The starting design was a 123-residue nanobody set against a DUF1797 domain-containing protein from Lactobacillaceae. All structures and changes in binding described here were computed, not measured.

Target sequence: MTKSKLMGILNRLIAMLEDESGVEQNRRFEKDGNVACQVTLSQDKETWQLEEYQNNETFSFDDVDLVAIEVYDLLFDN

Starting design: EVQLVESGGGLVQPGGSLRLSCAASGFTRGIRLVSWVRQAPGKGLEWIGRIHNEDFIEYNPSLESLVTISRDNSKNTLYLQMNSLRAEDTATYYCAREKYLGLLNYLAGLAYWGQGTTVTVSS

Predicted structure:
Amino acid sequence: MTKSKLMGILNRLIAMLEDESGVEQNRRFEKDGNVACQVTLSQDKETWQLEEYQNNETFSFDDVDLVAIEVYDLLFDN
Amino acid sequence: EVQLVESGGGLVQPGGSLRLSCAASGFTRGIRLVSWVRQAPGKGLEWIGRIHNEDFIEYNPSLESLVTISRDNSKNTLYLQMNSLRAEDTATYYCAREKYLGLLNYLAGLAYWGQGTTVTVSS
């Protein structure tokens, strides 16, 4: 059974939206055993930040689908 | 650091075509998360489109039939192909790195702007 790589990323991001602790949520994603990026969801759940570790750049998104696409590209684009 | 330099502007007749280039440096995974934007004389900025990667390019719906964005990673260059040019397409054209992406404000999230290249559409 083949699992969708994008669905796996989305499931982790949706868990951040579903967290009701009121604490800023973050998740780290790894490529080849190293942290490739960190995704942070703002406390009000309106803004996503993607920190890319290789290039030391940070991007903000207002849409979980856009974040998932960029994380997928970072982890699986050769 | 990201650096972007536009080129390819010039004088073109109405109905003509022109391809603009955005030479990029400082990108680690090819050119991505870059927008084309233009500013007509005396007007505000107008977002043309952005590239996320080769498989995901977004366009301003009002310009989608007139423009095509592409990249060539072997040359570290982003392109804006413009067709069927009209006088109202006269503007300075910029490429800029996206730092905020989404539907809230396409223009507010742009950083690392180039100096621009001017296109004049005139008889």

Residues are numbered sequentially along each chain, not by an antibody scheme. The binder covered an acidic surface made of strands, loops and a helix. In CDR1, Arg29 and Arg32 formed salt bridges with the target's Glu52, Glu70 and Asp73 between them. In CDR2, His52 and Phe56 met the target's helix. In CDR3, Arg97 and Lys99 paired with target Glu57, while the backbone of Lys99, Leu101 and Leu103 hydrogen-bonded along target Ser60 and Asp62.

With Arg29→Thr and Leu33→Phe introduced together, binding was predicted to weaken. The binder's Arg29 had bridged to target Glu52 and Asp73, and its Leu33 had rested against target Phe59 and Glu70. The variant could not be placed reliably, so its contacts were unknown, and this design alone could not divide the blame.

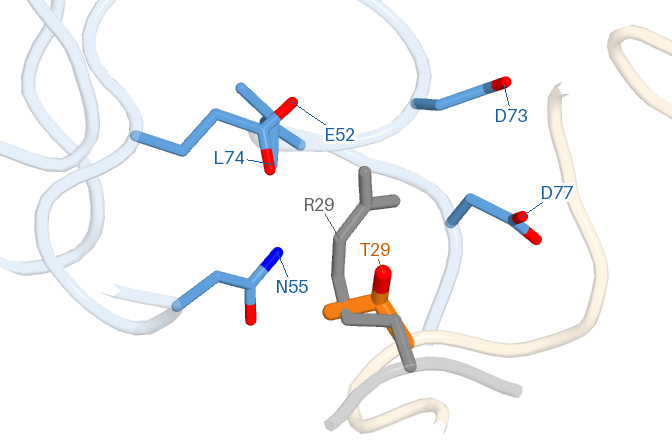
Arg29→Thr, with the old side chain in gray, the new one in orange, and target residues including Glu52, Asp73 and Leu74 in blue. Dashes in these pictures mark polar contacts in a single prediction; the text follows the consensus of the predictions, so the two can differ.

Adding Leu33→Trp to the starting design was expected to make binding weaker. No dependable model of the complex emerged, but the indole may have been too large for the space leucine filled beside target Phe59 and Glu70.

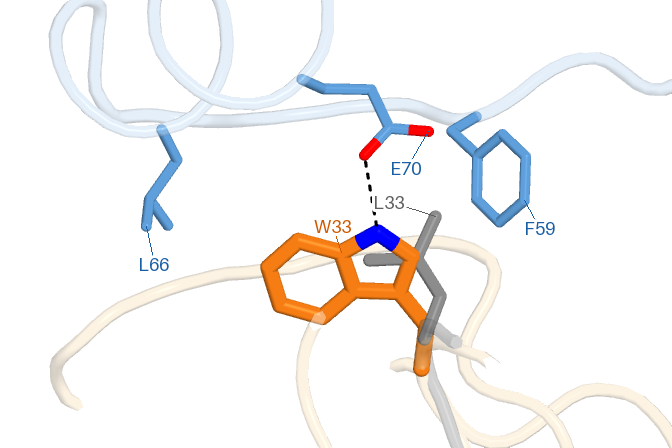
Leu33→Trp beside target Phe59, Leu66 and Glu70.

Modelling indicated that Tyr100→Phe left the interface about as strong as before. Phenylalanine kept the contact with target Ser60 and also reached Phe61 and Asp62, to no evident benefit. The hydroxyl seemed dispensable, but the working design kept tyrosine.

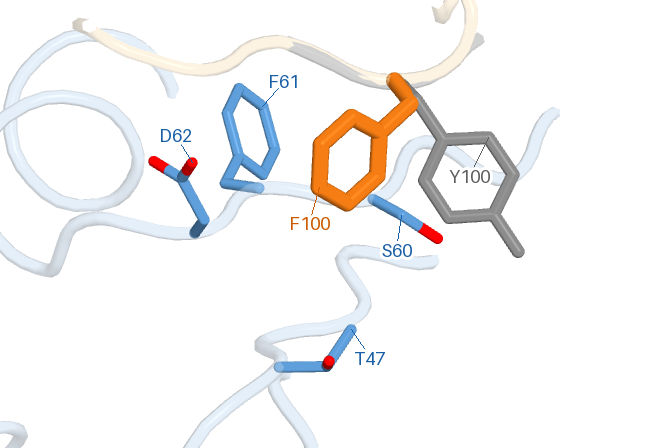
Tyr100→Phe beside target Ser60, Phe61 and Asp62.

Leu33→Tyr in the binder weakened predicted binding, and the variant's position on the target was uncertain. Every design with an aromatic residue here had fared worse, suggesting that the site against target Phe59 and Glu70 suited leucine's smaller, more flexible side chain.

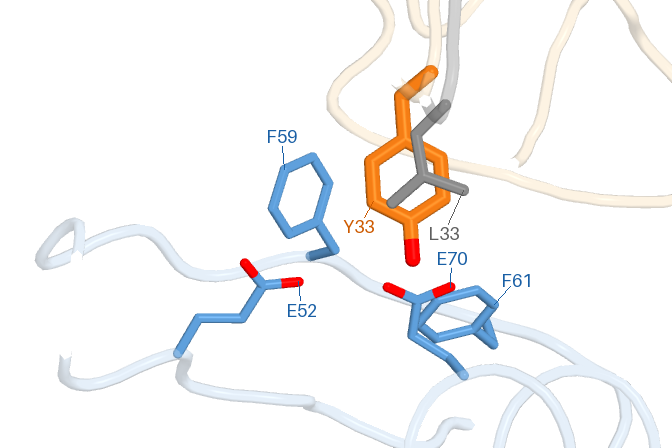
Leu33→Tyr with target Glu52, Phe59, Phe61 and Glu70.

The Leu101→Ile variant was set against the starting design, and its computed binding was superior. Isoleucine kept the backbone hydrogen bonds to target Ser60 and Asp62 and lay against Phe59 as well as Phe61. Elsewhere, binder Thr28 gained a hydrogen bond to target Asn55. Side chains branched at the β-carbon favor an extended backbone, which may have steadied the pairing with the target's strand. This became the working design.

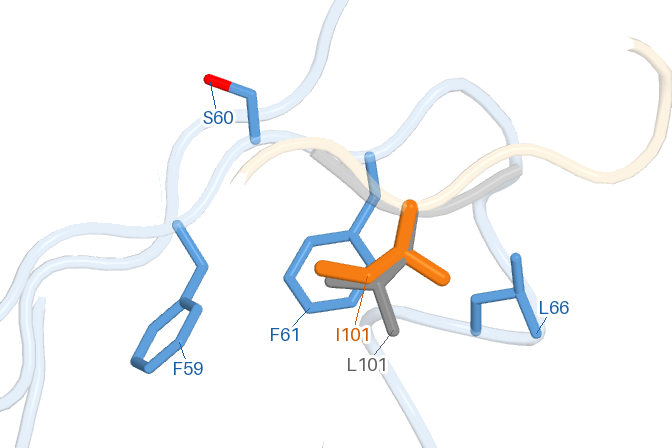
Leu101→Ile among target Phe59, Ser60, Phe61 and Leu66.

When His52→Ile was introduced, binding was predicted to stay about the same. Histidine's hydrogen bond to target Glu70 gave way to glancing contact with Ile69 and Glu70, while binder Arg32 gained a salt bridge to target Asp73. Either the hydrogen bond mattered little or the changes offset each other. The replacement was not kept.

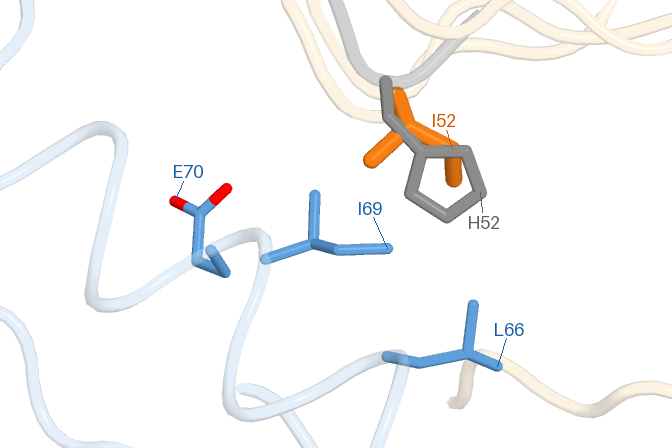
His52→Ile beside target Leu66, Ile69 and Glu70.

Adding Arg50→Leu and Arg97→Thr was expected to make binding far weaker, and the complex could not be modelled with confidence. Binder Arg50 had only grazed target Leu66, whereas Arg97 had paired with target Glu57 and lain against Phe59. Losing Arg97 seemed the likelier cause, though neither replacement was tried alone.

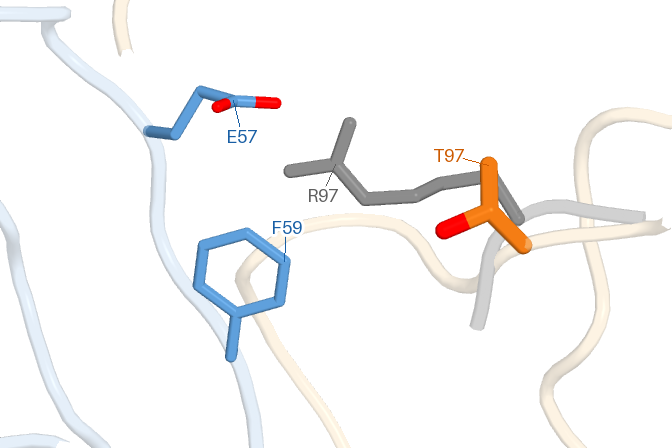
Arg97→Thr near target Glu57 and Phe59, with the variant laid onto the earlier design's pose.

By the model's account, Ile101→Asp greatly weakened the interface. No reliable bound arrangement was found. Aspartate would have put a negative charge where isoleucine had met the target's Phe59 and Phe61 rings, probably a costly exchange on an already acidic surface.

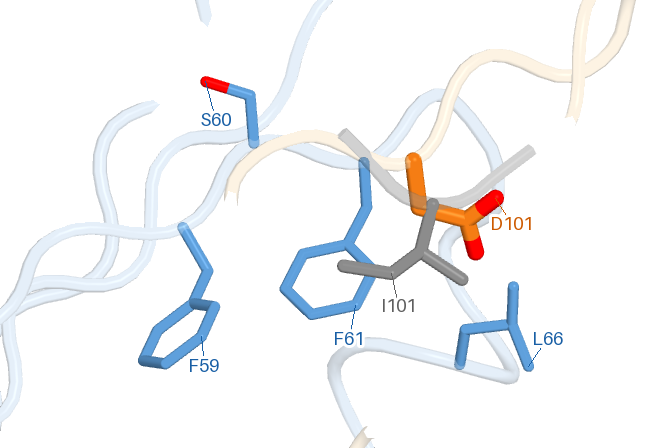
Ile101→Asp among target Phe59, Ser60, Phe61 and Leu66.

Gly102→Ser in the binder strengthened predicted binding. Glycine had scarcely met target Asp62 and Leu66, but serine hydrogen-bonded to Asp62, and binder Tyr100 gained contact with target Phe61. A short hydroxyl side chain appeared well matched to the nearby carboxylate, and the replacement was carried forward.

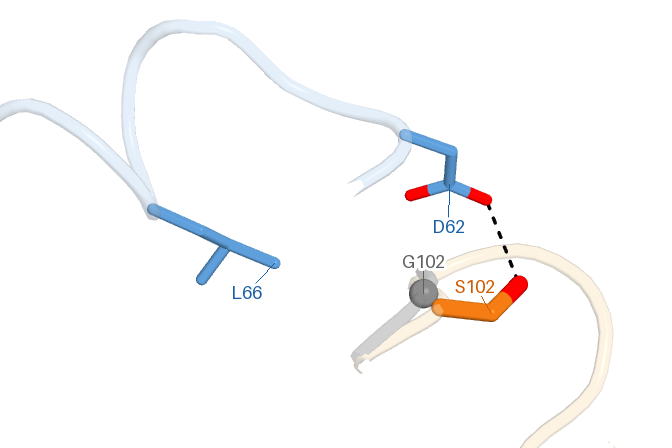
Gly102→Ser beside target Asp62 and Leu66.

Set against this working design, the Ser102→Tyr variant was computed to bind less well. Tyrosine leaned on target Asp62 without hydrogen-bonding to it, and binder Tyr100 lost its contacts with target Phe61 and Asp62. The ring probably carried its hydroxyl too far out and disturbed its neighbor.

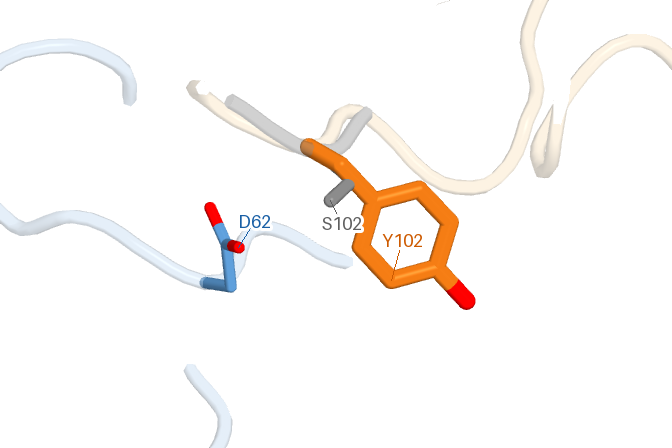
Ser102→Tyr beside target Asp62.

With Arg32→Lys introduced, binding was predicted to weaken. In the working design, arginine reached target Glu52, Glu57 and Glu70 and rested on Phe59, whereas lysine kept only the Glu52 and Glu70 bridges. Binder Arg29 also lost its bridges to those two glutamates, though it gained a hydrogen bond to the backbone of target Asp77, and binder Thr28 lost its bond to target Asn55. Charge alone seemed insufficient, perhaps because arginine's broad guanidinium group can engage more partners at once.

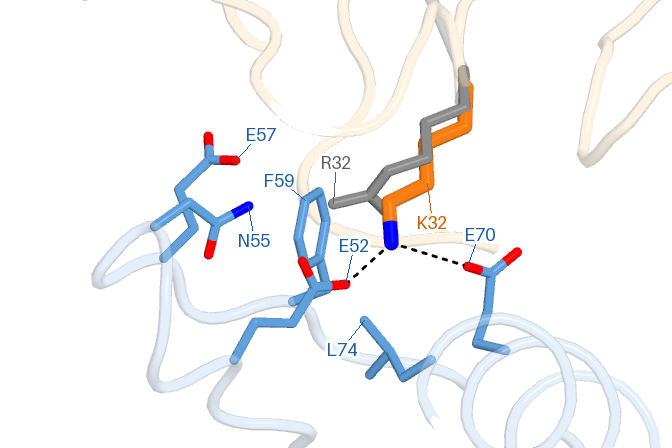
Arg32→Lys among target Glu52, Glu57, Phe59 and Glu70.

Adding His52→Glu was expected to loosen binding. Histidine by now only brushed target Leu66 and Glu70. Glutamate settled against Leu66 and Ile69 of that helix but brought its charge close to Glu70, making repulsion a plausible cause. Binder Leu33 also lost contact with target Glu70, and target Asp73 lost a hydrogen bond from binder Asn53 while gaining a bridge from binder Arg29.

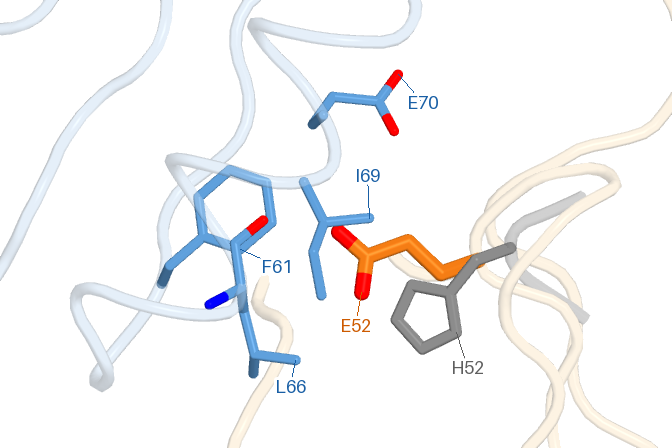
His52→Glu beside target Leu66, Ile69 and Glu70.

Modelling indicated that Tyr100→Arg with Ser102→Lys weakened the interface. Arginine hardly reached target Ser60, where tyrosine had covered Ser60, Phe61 and Asp62, and lysine touched target Asp62 without serine's hydrogen bond. Neither new charge formed a salt bridge despite the acidic surface, and either replacement could have caused the decline.

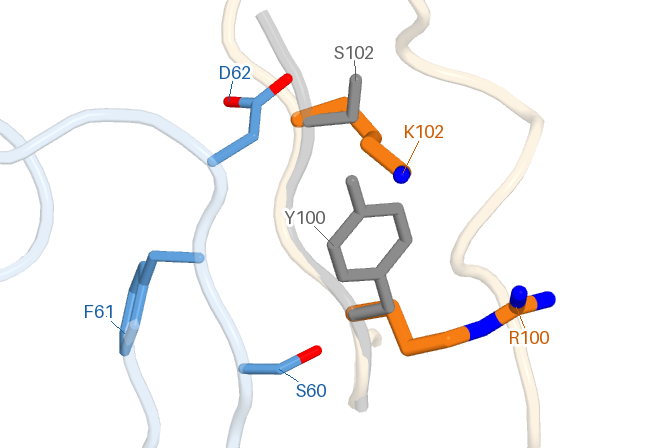
Tyr100→Arg and Ser102→Lys with target Ser60, Phe61 and Asp62.

His52→Leu and Leu103→Ser together strengthened predicted binding, and both entered the working design. Binder Leu52 made only the faint contacts histidine had. At position 103, leucine had lain against target Asp63 and Leu66, while serine kept the backbone bond to target Asp62 and added hydrogen bonds to Asp62 and Asp63. Elsewhere, binder Arg29 switched its bridge from target Glu52 to Asp73 and binder Asn53 bonded to target Glu70, while binder Thr28 and Arg32 lost polar links to target Asn55 and Glu57. A hydroxyl facing the acidic loop was the more visible explanation, but neither replacement was isolated.

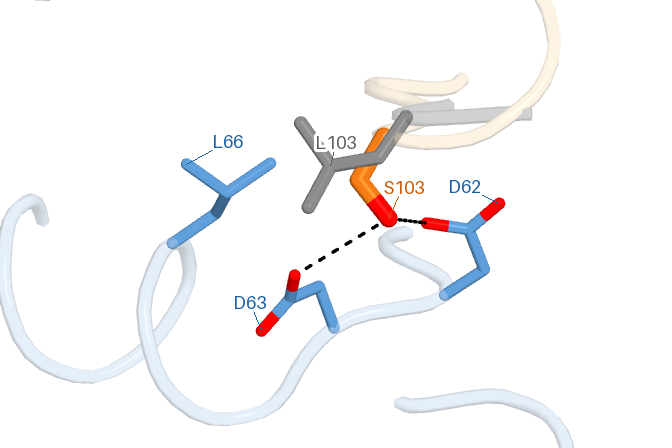
Leu103→Ser beside target Asp62, Asp63 and Leu66.

The Glu98→Ile variant was compared with the new working design, and its computed binding was superior, so it was carried forward. The contacts did not explain this: both residues merely skimmed target Phe59, and binder Ser103 lost its hydrogen bond to target Asp63. Removing a negative charge near an acidic target may have helped.

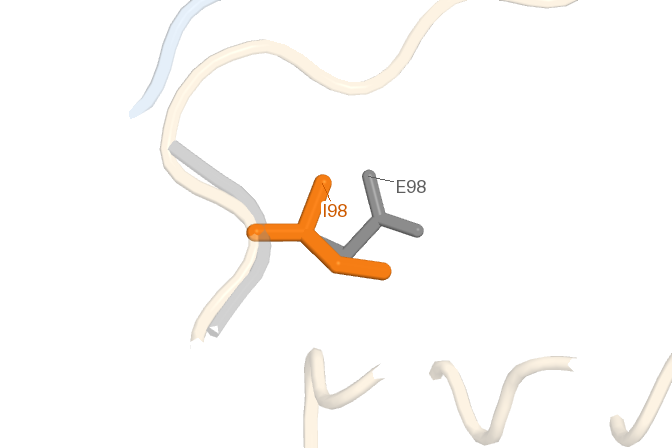
Glu98→Ile, with no target residue close enough to be drawn.

When Ile101→Val was introduced, binding was predicted to stay about the same, and isoleucine was retained. Valine preserved the backbone bonds to target Ser60 and Asp62 and the contact with Phe61, but no longer reached Phe59 or Leu66. This suggested that isoleucine's advantage over leucine owed more to β-branching, which valine shares, than to extra packing.

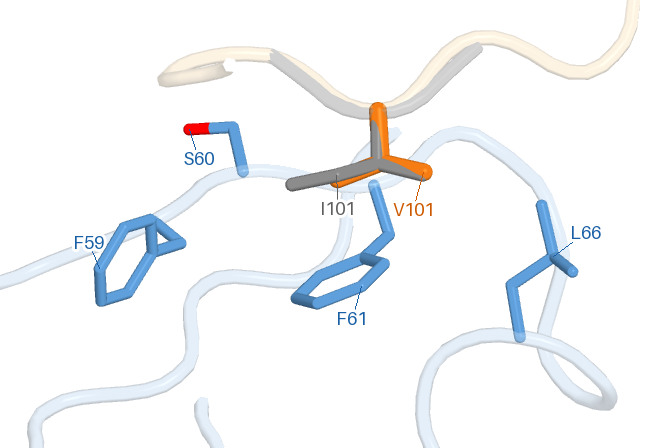
Ile101→Val among target Phe59, Ser60, Phe61 and Leu66.

Adding Tyr100→Leu and Ser102→Gln was expected to make binding weaker. Leucine held on to target Ser60 but gave up Phe61 and Asp62, and glutamine met target Asp62 without a hydrogen bond. The effects could not be separated, although every larger residue tried in place of binder Ser102 had lost that bond.

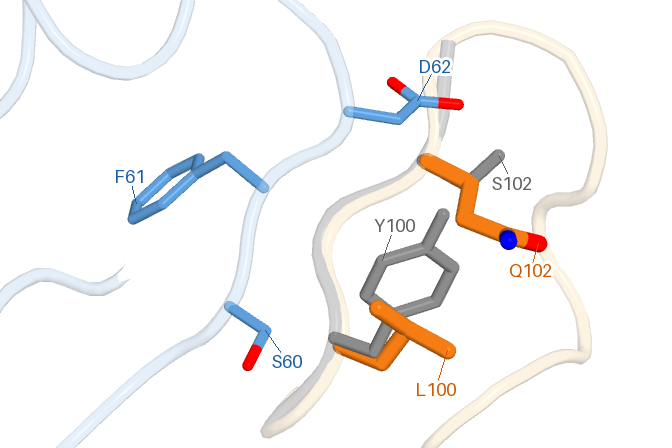
Tyr100→Leu and Ser102→Gln with target Ser60, Phe61 and Asp62.

In the model, Arg29→Tyr left the strength of the interface essentially unchanged. Tyrosine gave up the salt bridge and hydrogen bond to target Asp73, stayed against Leu74, and added contacts with target Asn55 and Asn78. Broader packing may have made up for the lost charge pairing. The working design kept arginine.

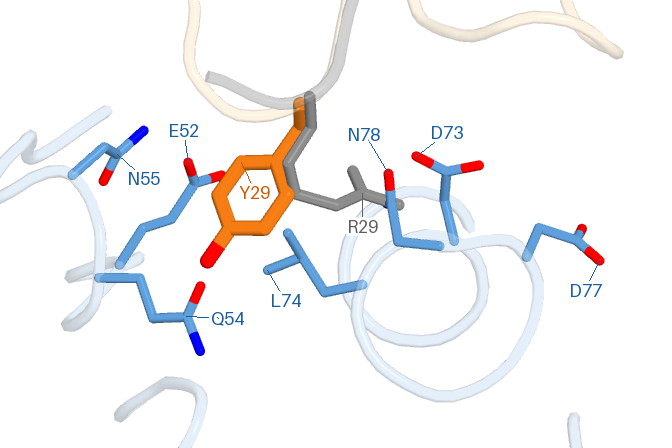
Arg29→Tyr among target Asn55, Asp73, Leu74 and Asn78.

The Leu52→Trp variant was set against the working design, and its predicted binding was inferior. Tryptophan pressed against target Leu66, Ile69 and Glu70, where leucine had made little contact, and binder Arg29 and Ser103 gained polar links to target Glu70 and Asp63, respectively. However, binder Arg32 lost its bridge to target Glu52, and binder Leu33 and Asn53 lost their hold on target Glu70. The large ring seemed to gain contact at its neighbors' expense.

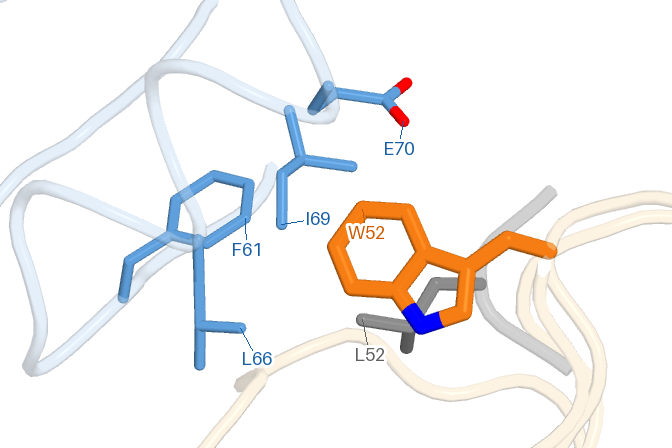
Leu52→Trp beside target Phe61, Leu66, Ile69 and Glu70.

The best design of the series carried His52→Leu, Glu98→Ile, Leu101→Ile, Gly102→Ser and Leu103→Ser. It ranked far above the start in predicted binding, and its interface was modelled with confidence.

Final sequence: EVQLVESGGGLVQPGGSLRLSCAASGFTRGIRLVSWVRQAPGKGLEWIGRILNEDFIEYNPSLESLVTISRDNSKNTLYLQMNSLRAEDTATYYCARIKYISSLNYLAGLAYWGQGTTVTVSS

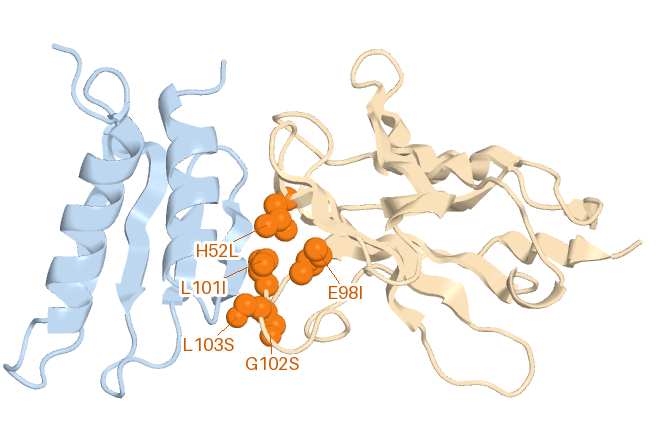
The whole final complex, with the target in pale blue, the binder in pale orange, and side chains that differ from the start as orange spheres.

Overall, the predictions favored a binder whose CDR3 backbone paired with target Ser60 and Asp62, with a β-branched hydrophobic residue at 101, isoleucine or valine, against target Phe61. They favored serine at binder position 102 to hydrogen-bond with target Asp62, and isoleucine over glutamate at 98. Serine at 103 and leucine at 52 were supported only as a pair. The target's glutamates were best met by arginine at binder position 32 and probably at 97, with leucine at 33 against target Phe59. Binder Phe56 on the target's helix and Lys99 along its strand also formed part of the interface, but were never varied. There was some freedom at binder position 29, which took arginine or tyrosine, and at 100, which took tyrosine or phenylalanine.

The predictions disfavored acidic residues at binder positions 52 and 101, aromatic rings at 33, tryptophan at 52, lysine at 32 and large side chains at 102. On this acidic target, they rewarded positive charge where it could reach a carboxylate, and side chains compact enough to leave neighboring contacts in place.